Q: Here are the two chains.

Target: MQKIVVFTDIHFVPEGETIIGLDPAARFAQGLAHAQKHHPDAARIVITGDLTHHGTDPEYRRLQAALADVQIPVSLMLGNHDRRGPFRSVFTDAPQTPEGFV

Starting nanobody: QVQLQESGGGLVQPGGSLRLSCAASGRTSDADIMSWFRQAPGKEREFVAVAVLSGDNTFYADSVQGRFTVSRDDAKNTVYLQMNSLKPEDTAVYYCAIDFMRGRIGFFQYWGQGTQVTVSS

Co-folded model of the target and the binder:
């Protein structure tokens, strides 16, 4: 059975910062490793917002780096803490639309 | 260009059922991913369900698991959300969104206008 793996509210922060003593990027990396080990046939990884805690360029660059070696196709959606401007400055390959929803 | 149109919302009693439709105008493909989200007044947008159009792969939020089912009609370019055993907390504007997977990383760029679902006695 093919599966879809969903992550919500990953809340990436700048390198060196934590949320309640935890590094969100490290926690996400553990989740990705678990998903790829136990669900290698997953059809998609869906990551819904909030992707970052502050909606800043450095946070989106950390997210982009965390996704660099993921082989399972990934779908991203921004949440309320995310900012479209910084997001698009980092994920420059994102399709542009007249409606502008992300 | 793709436009999405949700329909099928309305007022229903607790325990009732509704079927929402999301019709896509424009090009879609079997690799595309369609998702349902909802937003109640004063709350953040909440994930409801996701389906890959190329197959039967679906995922549901815990709050709707077992009550909601996603299905599709390829001939009509339409995805459905069958909502059973509705509760007052399901009251929200429901949106569909699509990700055209044009690489290993895709984005939910296209959203519909939303359809209101109200569950009250």

What are we looking at, and where do they meet?

A: The target is a metallophosphoesterase from Rhodobacterales, possibly one domain of it. The binder is a nanobody, and both chains are numbered sequentially, not by an antibody scheme. All structures and binding outcomes here are computer predictions; nothing has been measured.

In the starting model, the binder's CDR3 lies along a target strand, residues Val74 to Met77, with backbone hydrogen bonds between the chains. Around that strand the target offers greasy surface (Leu67, Phe87, Phe91, Ala94, Pro95), a positive charge at Arg44, and an edge near Gln2 and Ile4 that faces the binder's CDR2.

Q: Take the first mutant, I105K with G106L, neighbors in the binder's CDR3. How does it fare?

A: The modelled interface deteriorates, so the starting design remains the reference. There, the binder's Ile105 rests against the target's Leu67 and Leu76, while Gly106 pairs through its backbone with Val74 and Leu76. The mutant gives no reliable placement, so its new contacts can't be read. A charged lysine probably suits that greasy spot poorly, but the two changes aren't separated.

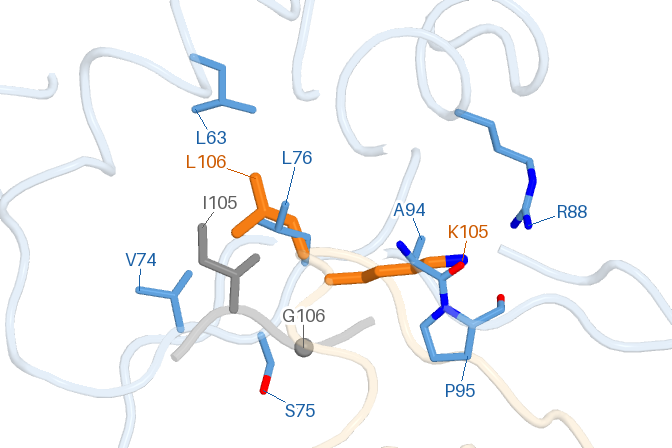
I105K and G106L (orange) over the old side chains (gray), laid onto the earlier pose, with target residues including Val74, Ser75 and Leu76 in blue. In every panel, a dashed line is a polar contact in that particular model; the text counts only contacts that most of the models share.

Q: What about I33Y, in CDR1?

A: It is predicted to be deleterious, and the reference stands. The binder's Ile33 sits against the target's Arg44. With tyrosine the model settles on no dependable arrangement. One plausible reason is size: tyrosine is much larger than isoleucine and may not fit in the same space.

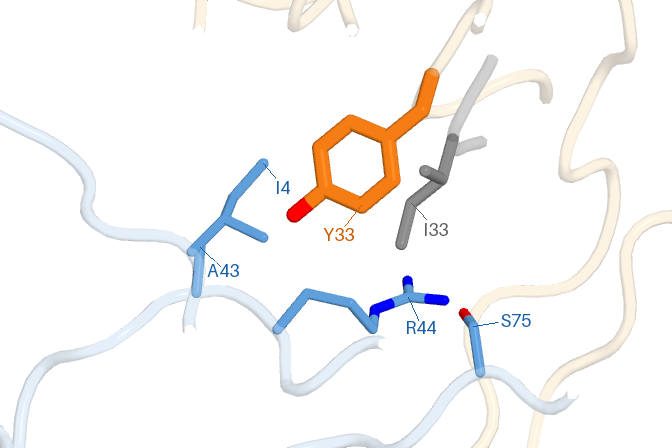
I33Y beside the target's Ile4, Ala43, Arg44 and Ser75.

Q: Next, N57M in CDR2 together with I105K in CDR3?

A: Predicted binding is reduced, and neither change is kept. Asn57 hydrogen-bonds to the target's Gln2 and also touches Ile4; Ile105 has the same Leu67 and Leu76 contacts as before. The mutant's own contacts are too uncertain to describe. Methionine's side chain can't replace asparagine's hydrogen bond, and lysine brings charge to a greasy site, so either could contribute.

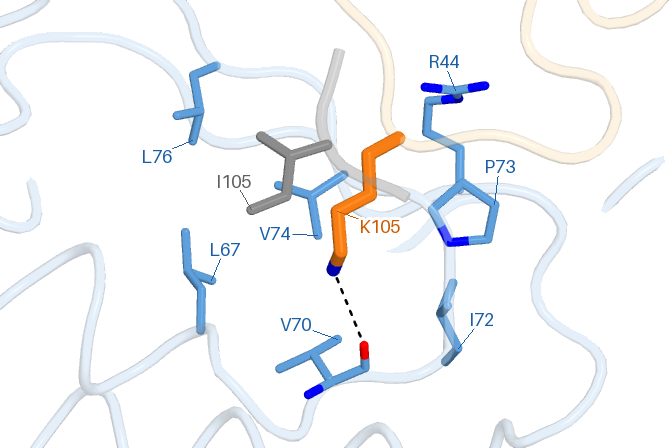
I105K, with the target's Arg44, Leu67, Val70, Ile72, Pro73, Val74 and Leu76.

Q: And I33Q in CDR1 with F107T in CDR3?

A: This pair is disfavored by the calculation, so the reference is unchanged. The binder's Phe107 is surrounded by the target's Leu76, Phe87, Phe91, Ala94 and Pro95, and Ile33 again meets Arg44. No trustworthy pose emerges for the mutant. Threonine is small and more polar, so it likely fills the greasy pocket badly, though I33Q may share the blame.

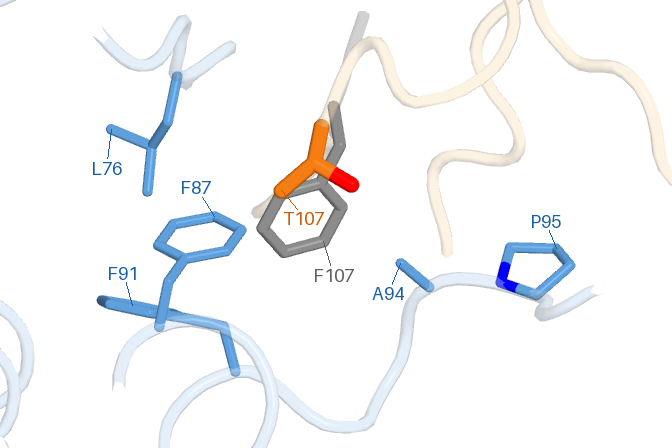
F107T facing the target's Leu76, Phe87, Phe91, Ala94 and Pro95.

Q: How does D99L with F107Y do, both in CDR3?

A: It is expected to reduce affinity, and the reference holds. Asp99 hydrogen-bonds to the target's Ser75, which a leucine side chain can't do. Phe107 occupies the same greasy pocket as before, where tyrosine would add a polar hydroxyl. The model isn't sure where the mutant sits, and the loss can't be divided between the two positions.

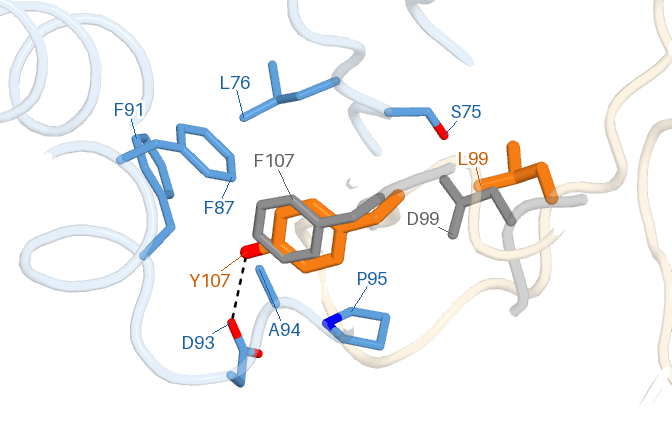
F107Y and D99L near the target's Ser75, Leu76, Phe87, Phe91, Asp93, Ala94 and Pro95.

Q: Then R104K, also in CDR3?

A: Predicted binding is essentially unchanged, so the mutant isn't carried forward. Arg104's side chain hydrogen-bonds to the target's backbone at Ala68 and Val70. Lysine keeps the bond at Val70 and loses the one at Ala68, while the backbone pairing with Val74 survives. Elsewhere, the binder's Phe108 gains contact with Val46. Lysine's retained positive charge and hydrogen bonding probably explain the tolerance.

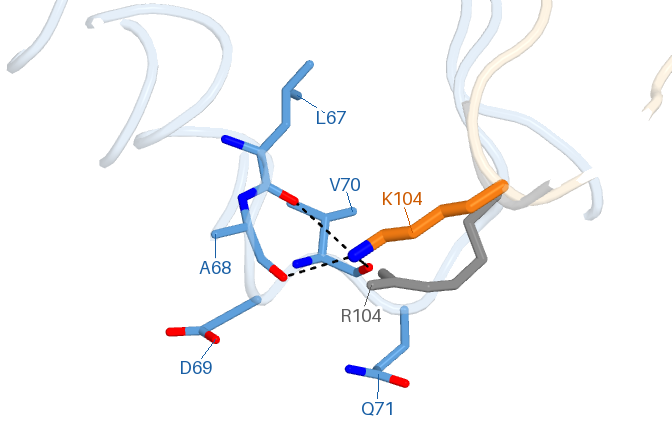
R104K beside the target's Leu67, Ala68, Asp69, Val70 and Gln71.

Q: What of G106Y with F107K, side by side in CDR3?

A: The modelled interface deteriorates, and both changes are dropped. In the reference, Gly106 contributes backbone hydrogen bonds to the target's Val74 and Leu76, and Phe107 fills the pocket formed by Leu76, Phe87, Phe91, Ala94 and Pro95. The mutant's position is unresolved. A lysine charge among those greasy residues is a likely problem, but G106Y isn't tested alone.

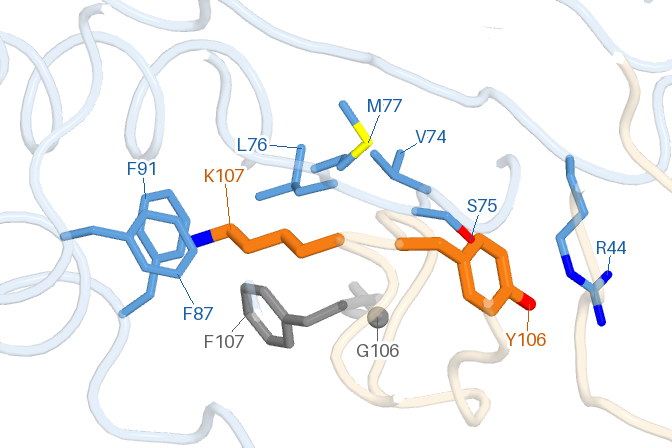
F107K and G106Y laid onto the earlier pose, near target residues including Arg44, Val74, Leu76, Phe87 and Phe91.

Q: Now V52F, in CDR2?

A: The modelled interface improves, and V52F joins the reference. Val52 touches only the target's Ile4; Phe52 reaches Ile4, Ala43 and Arg44. Around it, Asp32 gains a salt bridge with Arg44, and Phe59 picks up Gln2 and Lys3 while losing Val6. Ala31's backbone hydrogen bond to Arg44 disappears, as does Asn57's packing against Gln2. The larger aromatic ring probably helps by covering more surface.

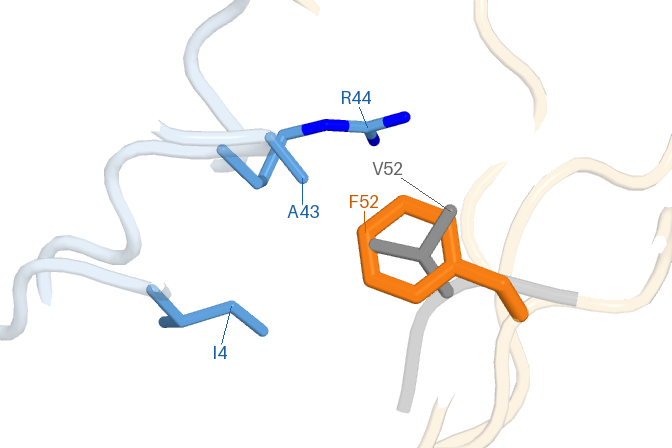
V52F with the target's Ile4, Ala43 and Arg44.

Q: On that new reference, what does Y110T do, toward the end of CDR3?

A: It is predicted to be neutral, so Tyr110 stays. Tyr110 makes only marginal contact with the target's Thr97, and the threonine has no lasting contact at all. With so little to lose there, a flat result is unsurprising.

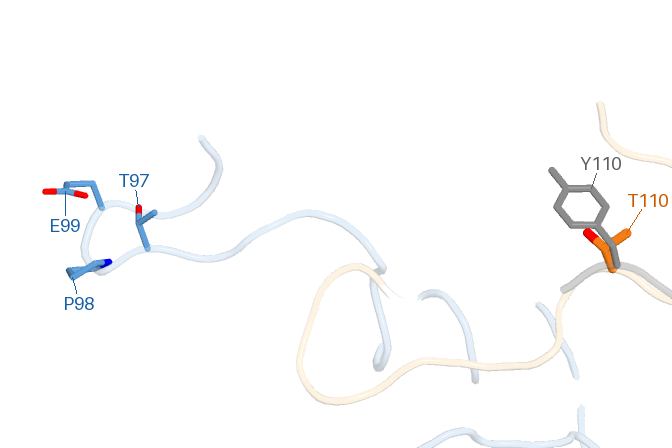
Y110T near the target's Thr97, Pro98 and Glu99.

Q: And F59M, in CDR2?

A: There is no real change in predicted binding, and the reference keeps Phe59. The phenylalanine lies against the target's Gln2, Lys3 and Ile4; the methionine moves to Val6 instead. Phe37 gains Thr48, Phe52 gains Gln2, and Asn57 gains a hydrogen bond to Gln2's backbone, while Ile105 loses Leu67. Both side chains are greasy, which may be why the exchange roughly balances.

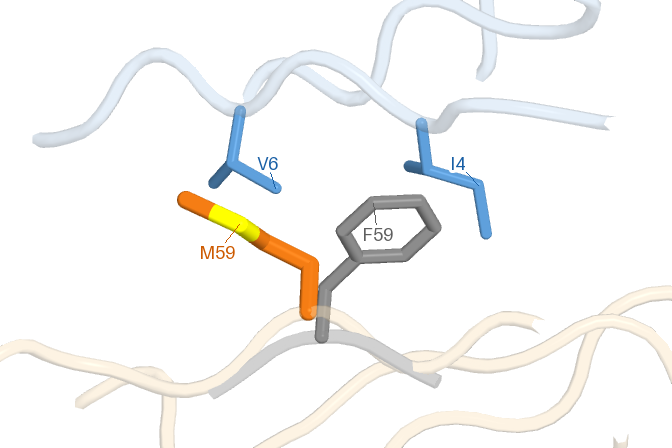
F59M beside the target's Ile4 and Val6, with the old binder laid onto the new pose.

Q: How about R27M, in CDR1?

A: Predicted binding is reduced, and the change is discarded. Arg27 has no steady contact with the target in the reference, and the mutant lacks a dependable pose. The contacts therefore don't explain this result.

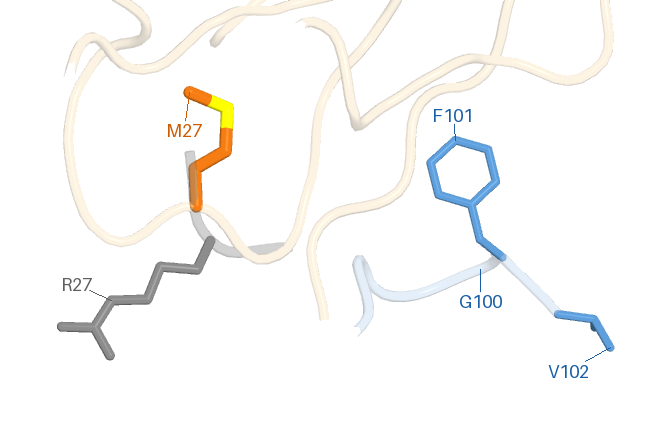
R27M, with the target's Gly100, Phe101 and Val102 as the nearest residues drawn.

Q: Next is D99N, in CDR3?

A: The calculation sees it as neutral, so the reference retains Asp99. The aspartate forms a salt bridge with the target's Arg44 and a hydrogen bond to Ser75. Asparagine, having no charge, loses the first but keeps the second. Ile33's contact with Arg44 and Phe52's with Ile4 also drop out. The preserved hydrogen bond may be what holds the prediction level.

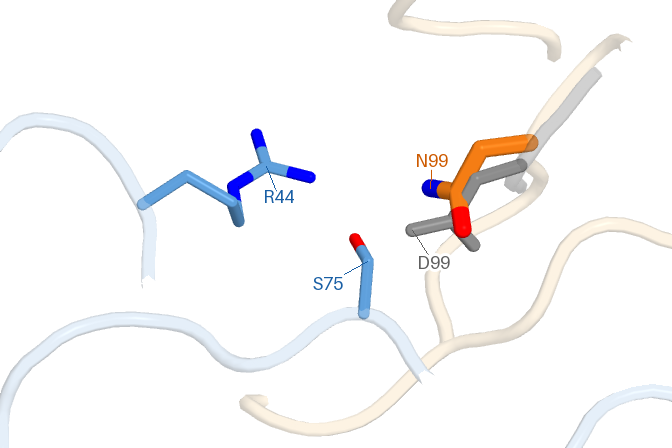
D99N between the target's Arg44 and Ser75.

Q: I33Y again, this time on the reference carrying V52F?

A: It is predicted to be strongly deleterious, a heavier loss than on the starting design. Ile33 still rests against the target's Arg44, and tyrosine again leaves the model without a settled pose. The size argument still fits, but the contacts don't say why the penalty grows. Ile33 stays.

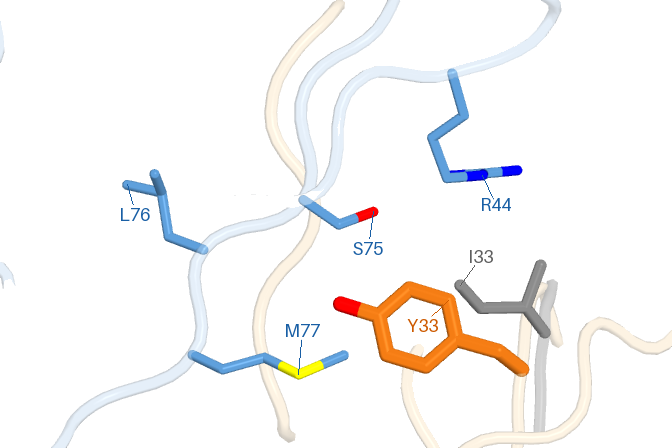
I33Y on the V52F background, near the target's Arg44, Ser75, Leu76 and Met77.

Q: And R104Y with Y110F, both in CDR3?

A: The modelled interface deteriorates sharply, and the reference is kept. Arg104's side chain hydrogen-bonds to the target's backbone at Val70 and Gln71 and lies against Gln71; its own backbone pairs with Val74. Tyr110 has only its slight touch on Thr97. No firm pose is found for the mutant. Tyrosine lacks arginine's positive charge and reach, so R104Y is the likelier culprit, but the pair doesn't prove it.

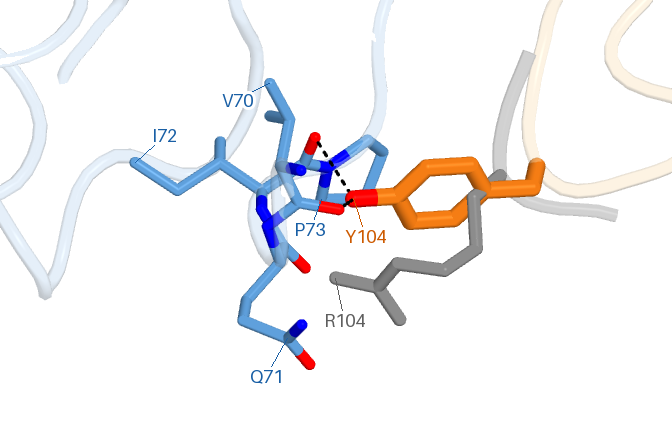
R104Y beside the target's Val70, Gln71, Ile72 and Pro73.

Q: What happens with I33R in CDR1 plus F100V in CDR3?

A: This mutant is strongly disfavored by the calculation and goes no further. Ile33 meets the target's Arg44, while Phe100 only grazes Pro95. The replacement contacts can't be trusted. Placing an arginine next to the target's own arginine probably invites repulsion, though F100V hasn't been ruled out as a contributor.

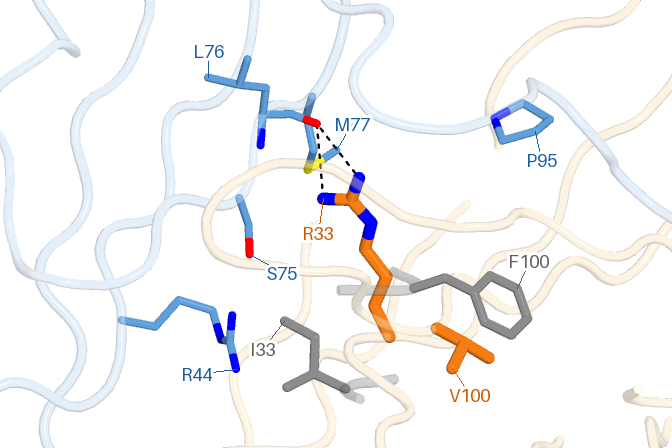
I33R and F100V, with the target's Arg44, Ser75, Leu76, Met77 and Pro95.

Q: Back to neighbors in CDR3: I105Y with G106F?

A: Predicted binding is improved, and both changes enter the reference. Tyr105 keeps the target's Leu67 and Leu76 and adds Val74 and Phe91. Phe106 retains the backbone pairing with Val74 and Leu76, while its side chain meets Arg44, Pro73, Val74 and Ser75. The whole pose shifts, too: Ala31 and Asn57 gain hydrogen bonds to the target, Asp32 loses its salt bridge, and Phe59 loses Gln2 and Lys3. Added aromatic surface is a reasonable explanation, but the credit belongs to the pair.

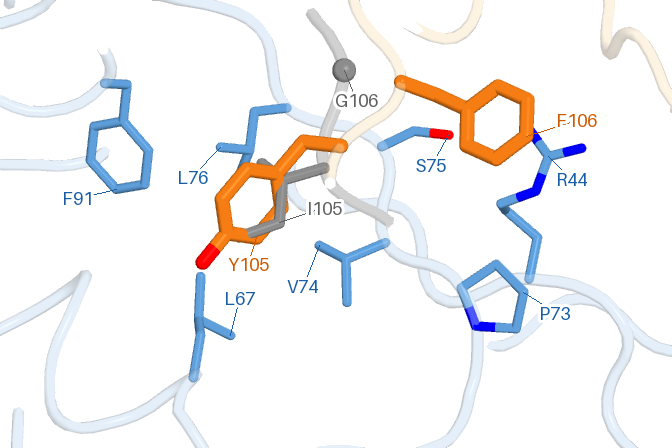
G106F and I105Y among the target's Arg44, Leu67, Pro73, Val74, Ser75, Leu76 and Phe91.

Q: Then D30N, in CDR1?

A: It is predicted to make no difference, and Asp30 remains. The aspartate has only a faint contact with the target's Gln2, and the asparagine has no steady one. Removing a charge that does so little at the interface plausibly costs nothing.

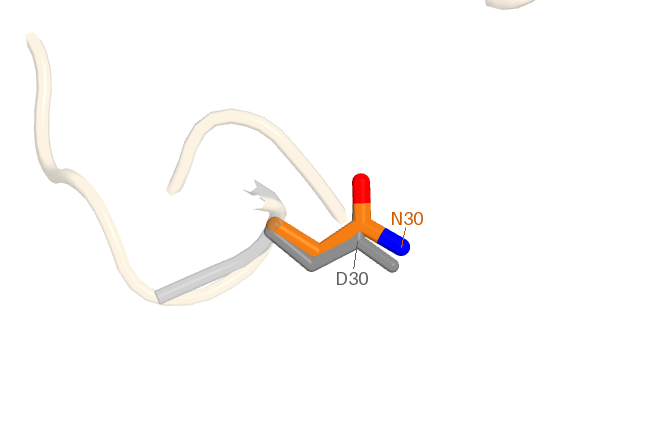
D30N, with no target residue close enough to be drawn.

Q: And N57R, in CDR2?

A: This change is expected to enhance affinity, and it becomes part of the reference. Asn57 hydrogen-bonds to Gln2's backbone and touches the target's Gln2, Lys3 and Ile4; Arg57 is left with a hydrogen bond to Gln2. Asp32 regains its salt bridge with Arg44, and Phe47 reaches Val6. Against that, Ala31's backbone bond to Arg44 and Phe52's contact with Ile4 are lost, and Glu44 comes near the like-charged Asp9. Arginine's longer, polar side chain can still bond at this edge, but the contacts don't fully account for the gain.

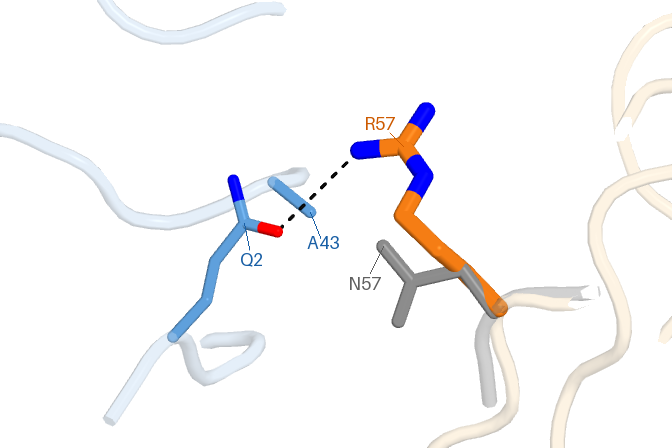
N57R near the target's Gln2 and Ala43, with the old binder laid onto the new pose.

Q: With that in place, what does F52I do in CDR2?

A: Predicted binding is greatly reduced, and Phe52 is retained. In this reference the phenylalanine lies against the target's Ala43; with isoleucine, the model has no pose it can stand behind. Isoleucine is smaller and not aromatic, so it probably covers less of the target, in keeping with the earlier gain from V52F.

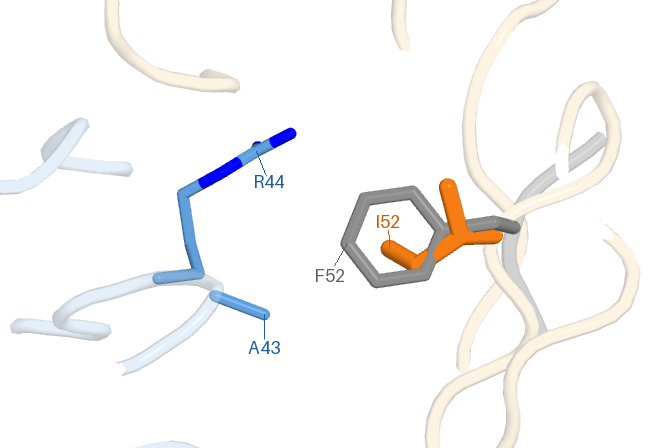
F52I laid onto the earlier pose, with the target's Ala43 and Arg44.

Q: So which design comes out best?

A: The one carrying V52F, I105Y, G106F and N57R. It is predicted to bind far better than the starting nanobody, and its modelled interface is a confident one.

Best design: QVQLQESGGGLVQPGGSLRLSCAASGRTSDADIMSWFRQAPGKEREFVAVAFLSGDRTFYADSVQGRFTVSRDDAKNTVYLQMNSLKPEDTAVYYCAIDFMRGRYFFFQYWGQGTQVTVSS

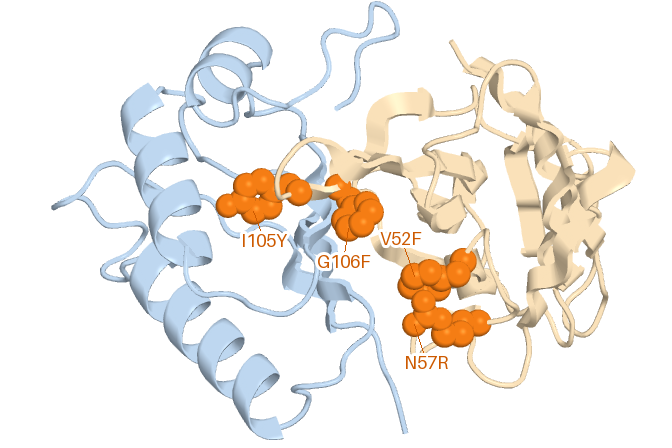
The whole complex, with the target pale blue, the binder pale orange, and the side chains that differ from the start as orange spheres.

Q: What, then, does this target want from a binder?

A: Above all, the predictions favor a CDR3 that pairs with the target's strand and buries aromatic side chains beside it. Backbone bonds from positions 104, 106 and 108 hold Val74 and Leu76. Phe107 fills the pocket around Phe87 and Phe91; threonine, tyrosine and lysine there all appear in losing mutants, though always with a second change. Tyrosine at 105 and phenylalanine at 106 are favored as a pair, while lysine at 105 appears only in losing combinations.

In CDR2, position 52 calls for a large aromatic: phenylalanine beats both valine and isoleucine. Arginine is favored at 57, where it bonds to Gln2, and position 59 accepts phenylalanine or methionine.

Near the target's Arg44, position 33 should stay isoleucine. Tyrosine fails there twice on its own, and glutamine and arginine fail in pairs. Position 99 needs a side chain that can hydrogen-bond to Ser75, and aspartate and asparagine rank alike. Position 104 wants a long, positively charged side chain, with arginine and lysine about equal.

Avoid putting charge into the greasy pocket or shrinking the aromatic at 52. Positions 30 and 110 tolerate the single changes tried, so they offer little leverage. Arg27 is best left alone, even though its contacts don't show why. Glu44, close to the target's Asp9 and Asp50, looks like a poor charge match, but no change there has been tested.